# Editing a nanobody against the PrcB C-terminal domain

The surface this nanobody covers on its target, the PrcB C-terminal domain from Marininema, has two neighboring parts. One is a strand near the start of the chain, with backbone groups available for hydrogen bonding. The other is a strand and turn where a valine sits beside a run of charged residues. All structures here are computed, and every effect on binding is a prediction rather than a measurement.

Target sequence: MVSGSDRPSYRLISRGGEKQFHTSILEWVSSAKKERGVHVKEYEGFHYLLIAAGMKPNPGYRLVIEQVREDTVYIRELPPSEGMMTPQVVTYPYLLLRGKGSPPEVLDSITGKQITPSGPDP

Starting nanobody: QVQLQESGGGLVQAGGSLRLSCKASGIIVSSYDTTWYRQAPGKERELVALIFRSGLTITVDSVKGRFTISRDNVQNTVYLEMNNLKPEDTAVYYCNAGMNSKVKKYWGQGTQVTVSS

In silico complex, binder last:
């Protein structure tokens, strides 16, 4: 086991901040965010984790890290606030993590299970 | 009897450094995940950095290369080392110990960081 200076570390990338990376990452985010789930890509020694909500009917939807426990990030999808006015524009909310070492596990905070790829919503 | 106490805040000039401490009593710091948040006047509290009990860290993009979170199991303390401070880092900084099924169960009182230009 190496010292603490070699511990896995990740950065939560600001919305749209993938533009600071190689174009292959930008293209991957643009495509993968359309499909609900957790997507992983490796490029030049970095791991990229894209946590995608899939298609949403307006920009009021967001993903948040609701809690963290035992190397797991629990994600909550939040709908528009009650009474919020939003344009009728399709969006693809996501969170992007970039780092080295074993990435955290990602689970749905409501179900406690993995976020599955797109399917019919109830 | 779980208590978290933040310390290490203060007034510092832009470009300066501070190290915040989150000292725990009543729990062993290596047995839970610790998160640093900050809240500036008129703004919502925002995540700054977290360290999982495994030692994995996540930091937000806005503090890239400037802030480092770490843990000292002997001192039972989690640190936030802040370098190259900017006026926009001015906020009250809070540490939080995450518990199973409950969000933000144990909070400290906060420590003020003020960065003058």

Residues are numbered sequentially along each chain, not by an antibody scheme. At the start, the nanobody's Thr57 and Thr59, in CDR2, pair backbone to backbone with target Pro8, Tyr10 and Leu12, and its framework Asp61 forms a salt bridge with target Arg11. Binder Asp33, Leu50, Phe52, Arg53 and Ser54 cover the target stretch from Val68 to Val73.

Each mutant is compared with the parent sequence, meaning the best design so far.

## R53Y/T57V

Predicted binding is far weaker for R53Y/T57V, and the mutant cannot be placed reliably on the target. In CDR2, Arg53 forms a salt bridge with target Glu70 that tyrosine cannot make. Valine keeps the shape of Thr57, beside target Pro8 and Tyr10, but lacks its hydroxyl. Either loss could be responsible.

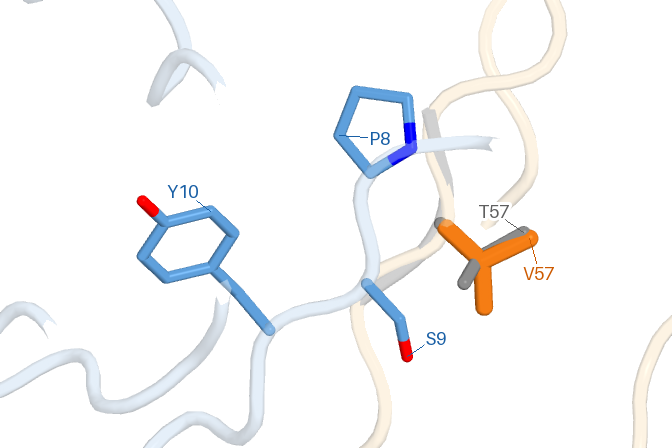
T57V is shown near target Pro8, Ser9 and Tyr10, with the old side chain gray, the new one orange and the target's residues blue. Throughout, dashed lines are the polar contacts of just the one model drawn; some don't hold up in repeat predictions, and the text doesn't count them.

## D33N/G55N

The D33N/G55N mutant comes out behind in the prediction, with an uncertain binding position. Asp33, in CDR1, hydrogen-bonds to the backbone of target Arg69 and Glu70, and a neutral amide may do that less well. Asparagine also adds a side chain at CDR2 position 55, near target Arg7 and Pro8. The two effects cannot be separated.

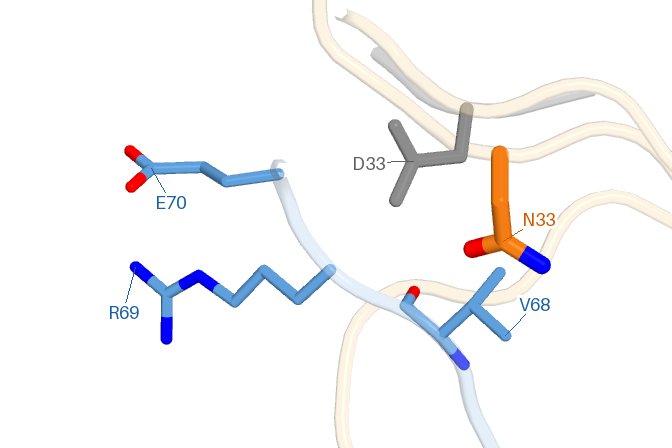
D33N is shown with target Val68, Arg69 and Glu70.

## G98I/M99K

With G98I/M99K, predicted binding is stronger. Neither original CDR3 residue touches the target consistently. Ile98 now rests against target Gln67 and Arg69, while Lys99 grazes Arg69 and Glu70. Binder Phe52 trades contact with target Pro104 for Arg69, and binder Asp33 loses its Val68 contact and its hydrogen bond to Arg69.

Covering the nonpolar stems of target side chains may help, as may a positive charge near Glu70. Both edits enter the parent sequence.

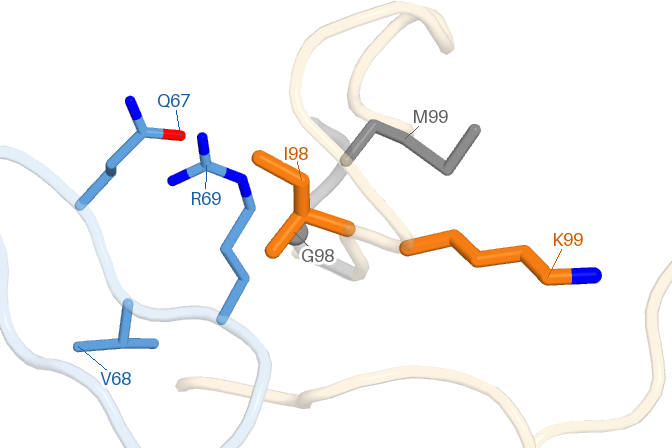
G98I and M99K appear beside target Gln67, Val68 and Arg69.

## F52E/T59S

F52E/T59S falls far behind in the prediction and has no dependable placement. The ring of Phe52 lies against target Val68, Arg69, Asp71 and Thr72, so glutamate would bring a negative charge against both a nonpolar side chain and an acid. That seems the likelier problem, although serine also removes a methyl group where binder position 59 pairs with target Tyr10 and Leu12.

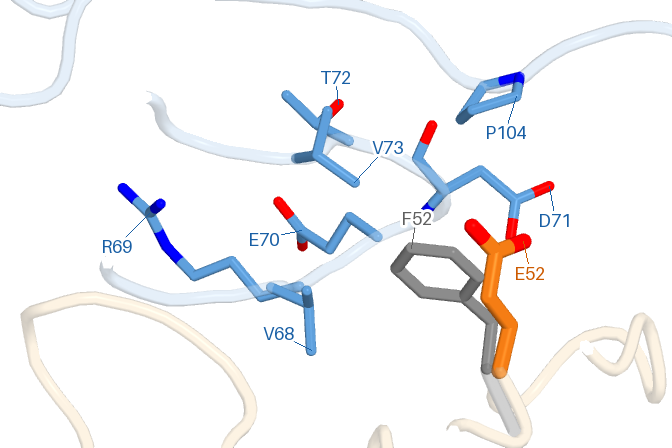
F52E, laid onto the earlier design's pose, is shown with target Val68 through Val73 and Pro104.

## D33A

On its own, D33A makes predicted binding weaker. Alanine touches target Val68 and Arg69 but loses the aspartate's hydrogen bond to the Glu70 backbone. Other contacts shift too: binder Phe52 leaves Arg69 for Val73 and Pro104, Ser54 gains a backbone hydrogen bond to Asp71, and Ile58 leaves Tyr10. The carboxylate probably anchors the target's turn in a way that a methyl group cannot.

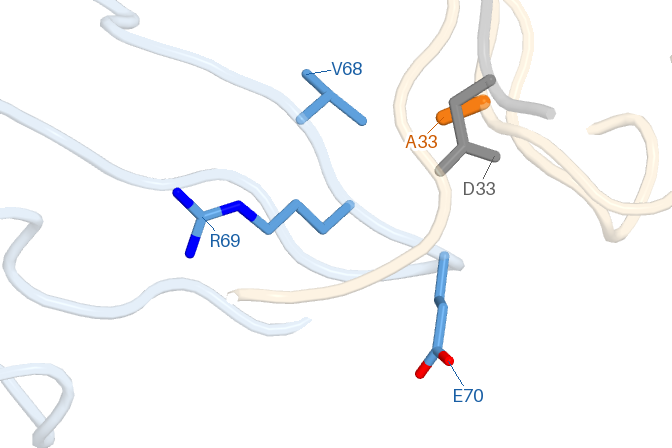
D33A is seen next to target Val68, Arg69 and Glu70.

## F52H/L56G

Predicted binding is much weaker with F52H/L56G, and no clear arrangement emerges. Histidine puts a more polar ring where Phe52 meets target Val68. Glycine removes the Leu56 side chain that lies against target Pro8, Tyr10 and Pro104. Both edits reduce the nonpolar surface of CDR2, a plausible shared cause.

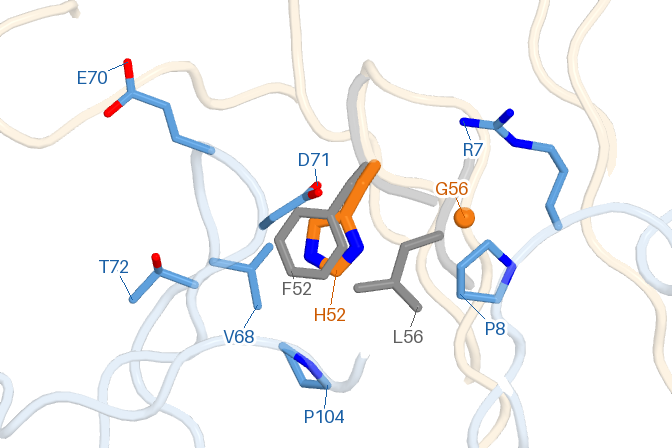
F52H and L56G, laid onto the earlier design's pose, appear with target Arg7, Pro8, Val68, Glu70, Asp71, Thr72 and Pro104.

## G55S

G55S leaves predicted binding about the same. Gly55 only brushes target Arg7 and Pro8, whereas serine makes fuller contact with Arg7. There appears to be room for a side chain here, but this small polar one brings no clear benefit and is not kept.

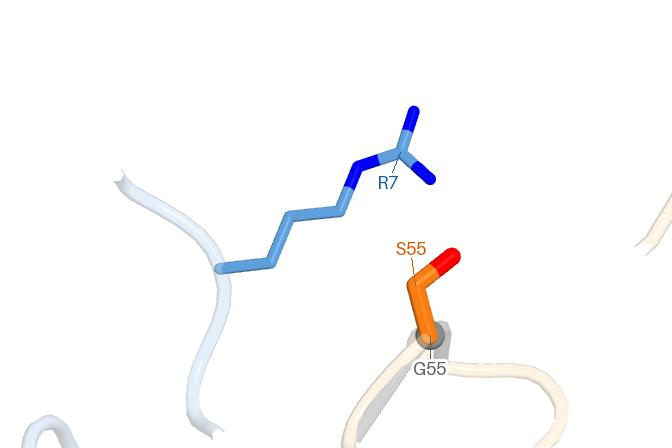
G55S is shown beside target Arg7.

## L50F/K105Y

The prediction puts L50F/K105Y far behind, without a trustworthy placement. Leu50, in CDR2, sits against target Val68, where a rigid aromatic ring may be too bulky. Lys105, in CDR3, hardly reaches target Gln67, but tyrosine there could still contribute to the loss.

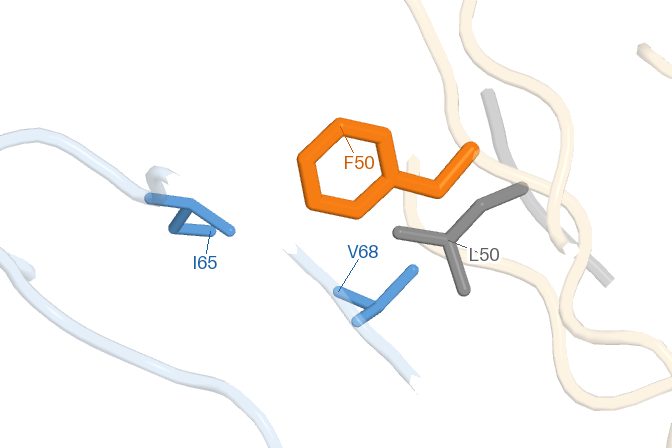
L50F is shown with target Ile65 and Val68.

## N100S

For N100S, predicted binding is essentially unchanged. In the current parent sequence, Asn100 of CDR3 only skims target Arg69, and serine lightly touches Arg69 and Glu70. Exchanging small polar residues at so loose a contact seems to matter little, and asparagine stays.

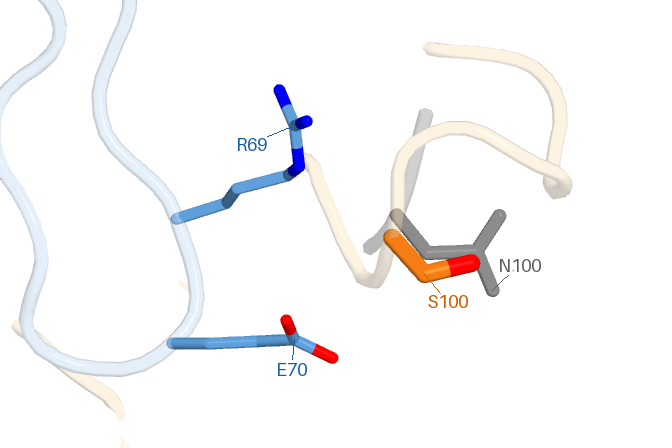
N100S appears near target Arg69 and Glu70.

## S54V

The single edit S54V comes out far behind in the prediction, with its position on the target unresolved. Ser54 hydrogen-bonds to target Asp71. Valine offers that carboxylate only a nonpolar surface, and its branching close to the backbone may also fit poorly in this part of CDR2.

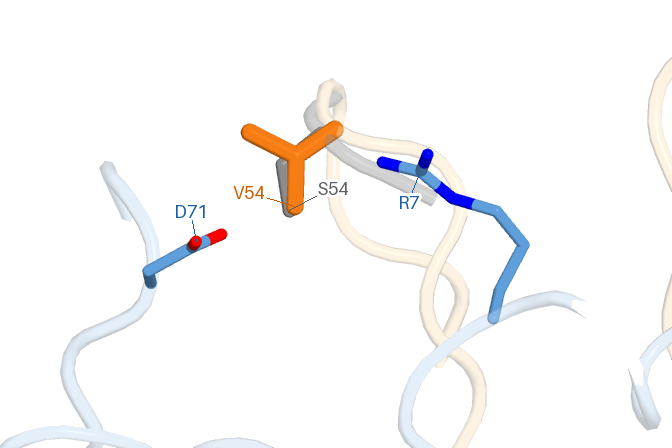
S54V, laid onto the earlier design's pose, is shown with target Arg7 and Asp71.

## G55L/S101A

G55L/S101A comes out ahead in the prediction. Leu55 lies against target Arg7, which glycine hardly reached, while Ala101 in CDR3 grazes target Arg69 just as serine did. Leucine may cover more of the arginine's hydrocarbon stem than a small residue can, although neither edit is tested alone. Both join the parent sequence.

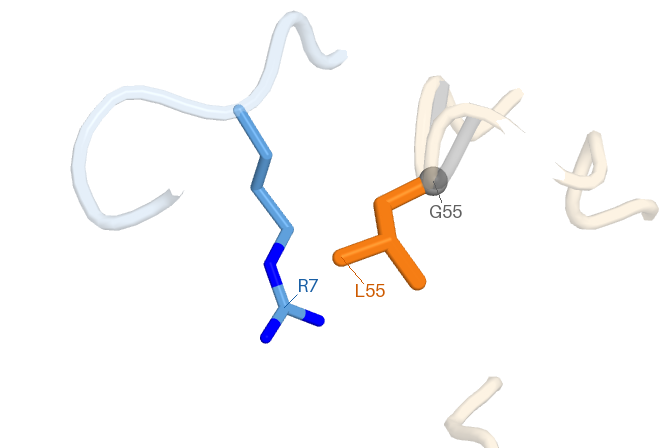
G55L is seen alongside target Arg7.

## L56F

With L56F, predicted binding is far weaker. In this parent sequence, Leu56 touches target Pro8 and Pro104. Phenylalanine keeps those contacts and adds Tyr10, and binder Arg53 gains contact with target Glu70. The contacts do not explain the loss, a reminder that touching more of the target need not mean fitting it better.

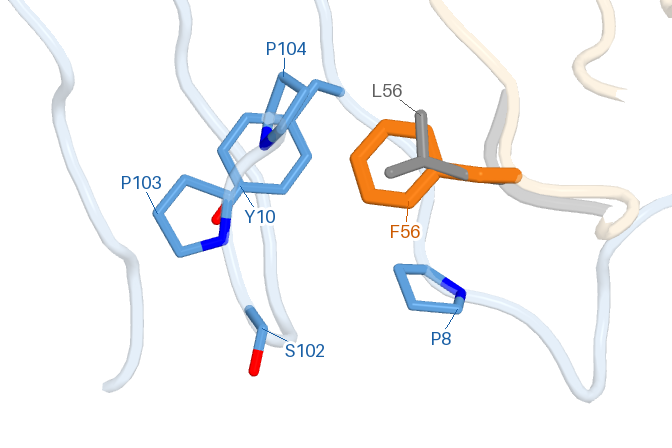
L56F is shown among target Pro8, Tyr10, Ser102, Pro103 and Pro104.

## F52L

F52L makes predicted binding stronger. Leucine keeps the ring's contacts with target Val68 and Asp71 but gives up Arg69 and Thr72. Meanwhile, binder Asp33 regains Val68 and hydrogen-bonds to the Asp71 backbone, and binder Arg53 settles against Glu70. A smaller side chain that is still nonpolar may let its neighbors sit closer to the turn. Leu52 is carried forward.

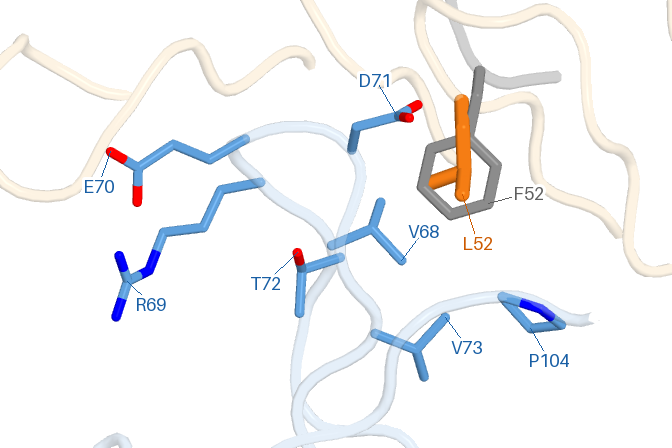
F52L appears with target Val68 through Val73 and Pro104.

## S54L/T57S

S54L/T57S lands far behind in the prediction, and its binding position is unclear. Leucine cannot make the side-chain hydrogen bond from Ser54 to target Asp71, and, like valine, it is nonpolar. Thr57 now hydrogen-bonds to target Ser9 as well as pairing with Pro8 and Tyr10. Serine keeps the hydroxyl but may hold a strand shape less firmly. Either edit could account for the result.

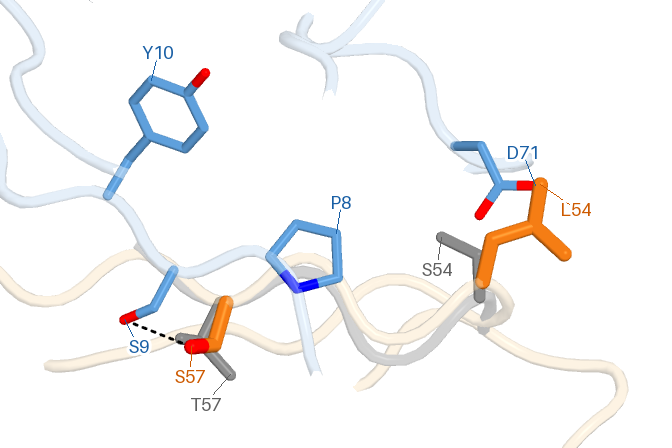
T57S and S54L are shown with target Pro8, Ser9, Tyr10 and Asp71.

## L55V/T57F

Predicted binding is much weaker for L55V/T57F, which has no well-defined placement. Valine shortens the side chain that meets target Arg7. Phenylalanine removes the Thr57 hydroxyl beside target Ser9 and could crowd the paired strands. Since position 55 accepts glycine, serine and leucine, the edit at 57 is the stronger suspect.

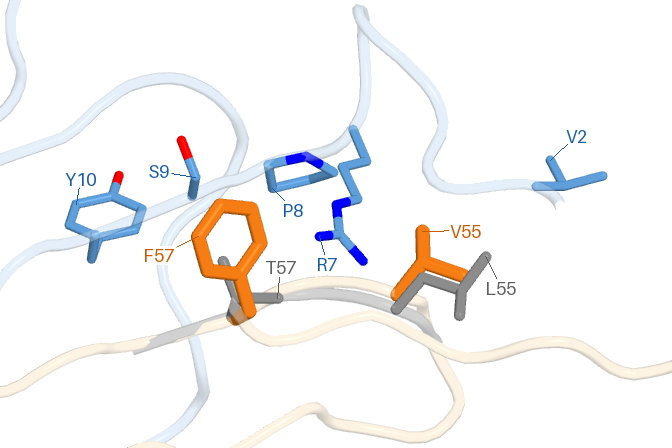
T57F and L55V appear with target Val2, Arg7, Pro8, Ser9 and Tyr10.

## L50D/T59D

The L50D/T59D mutant trails far behind in the prediction and cannot be positioned with any certainty. Asp50 would put a charge where leucine covers target Val68. Aspartate also favors strands less than threonine does, so Asp59 could loosen the pairing with target Tyr10 and Leu12. Their separate costs are unknown.

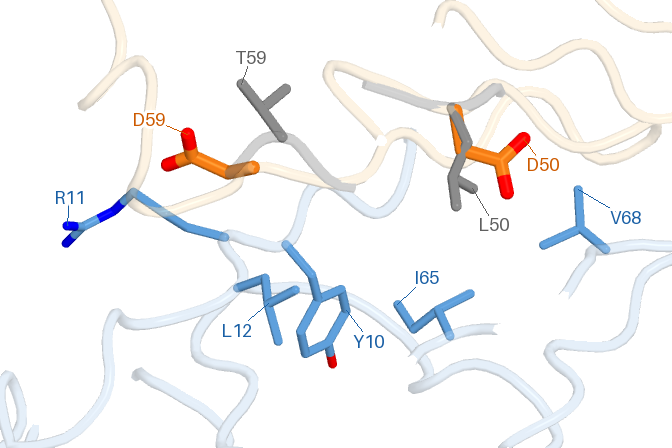
T59D and L50D, laid onto the earlier design's pose, are shown with target Tyr10, Arg11, Leu12, Ile65 and Val68.

## I98V

I98V comes out about level in the prediction. Valine, one carbon smaller, keeps the contact with target Arg69 and loses the one with Gln67, which suggests that reaching Gln67 adds little. Ile98 stays in the parent sequence.

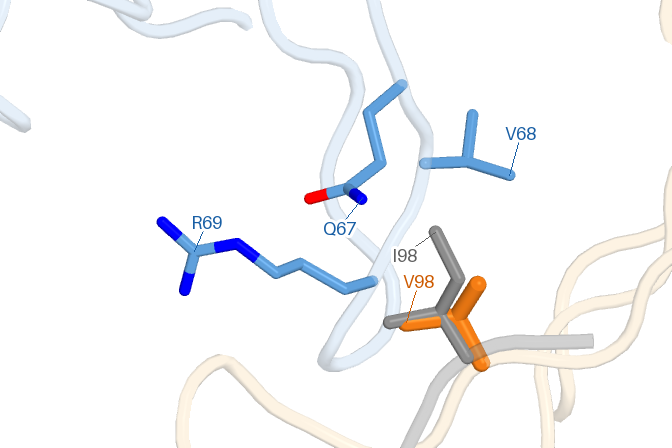
I98V is seen beside target Gln67, Val68 and Arg69.

## S54R/N100D

With S54R/N100D, predicted binding holds roughly steady. Arg54 lacks serine's side-chain hydrogen bond to target Asp71 but keeps the backbone one and rests against that residue. Asp100 touches target Glu70 as asparagine does, now bringing like charges together, and binder Leu56 gains target Pro103.

Position 54 can evidently hold a large residue, perhaps because arginine's charge suits Asp71. The edits might also offset each other. Neither is kept.

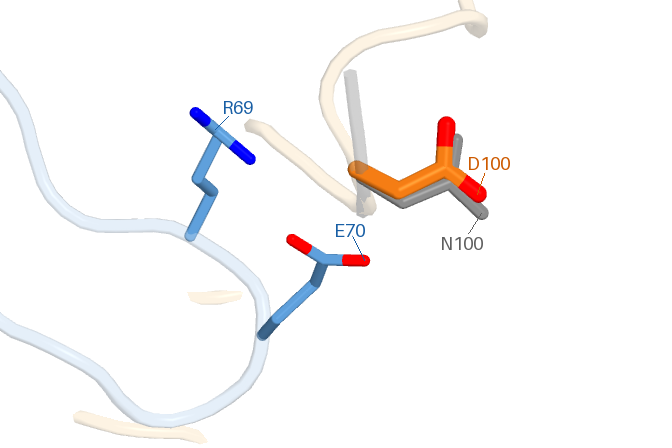
N100D is shown near target Arg69 and Glu70.

## The resulting design

The best design overall carries F52L/G55L/G98I/M99K/S101A. Its predicted binding is far stronger than that of the starting nanobody, and its interface is modelled with confidence.

Final nanobody: QVQLQESGGGLVQAGGSLRLSCKASGIIVSSYDTTWYRQAPGKERELVALILRSLLTITVDSVKGRFTISRDNVQNTVYLEMNNLKPEDTAVYYCNAIKNAKVKKYWGQGTQVTVSS

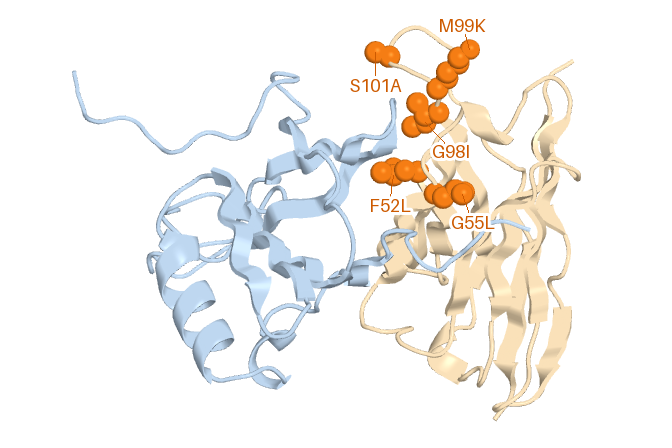
The whole final complex is shown with the target pale blue, the binder pale orange and the side chains that differ from the start as orange spheres.

## What this target wants from a binder

Along the target strand, the predictions favor keeping binder Thr57 and Thr59 paired with Pro8, Tyr10 and Leu12, followed by Asp61 and its salt bridge to Arg11. Every mutant that changes either threonine falls far behind, though each also carries a second edit. Asp61 is untested.

They favor medium-sized nonpolar side chains in CDR2: leucines at 50 and 52 against target Val68, at 56 against Pro8 and Pro104, and probably at 55 against Arg7. Leucine beats phenylalanine in single edits at both 52 and 56.

Around the target's charged turn, they favor binder Asp33 for hydrogen bonds to the backbone and a polar residue at 54 beside Asp71, with Arg53 retained next to Glu70. In CDR3, the favored combination is isoleucine or valine at 98 against target Arg69 and Lys99, whose backbone ends up hydrogen-bonded to that of Glu70. Position 100 is comparatively tolerant.

The predictions argue against removing the Asp33 carboxylate, placing a branched nonpolar residue at 54 or enlarging Leu56 to phenylalanine. Less directly, they also discourage acids facing target Val68 and any disturbance of the paired strands.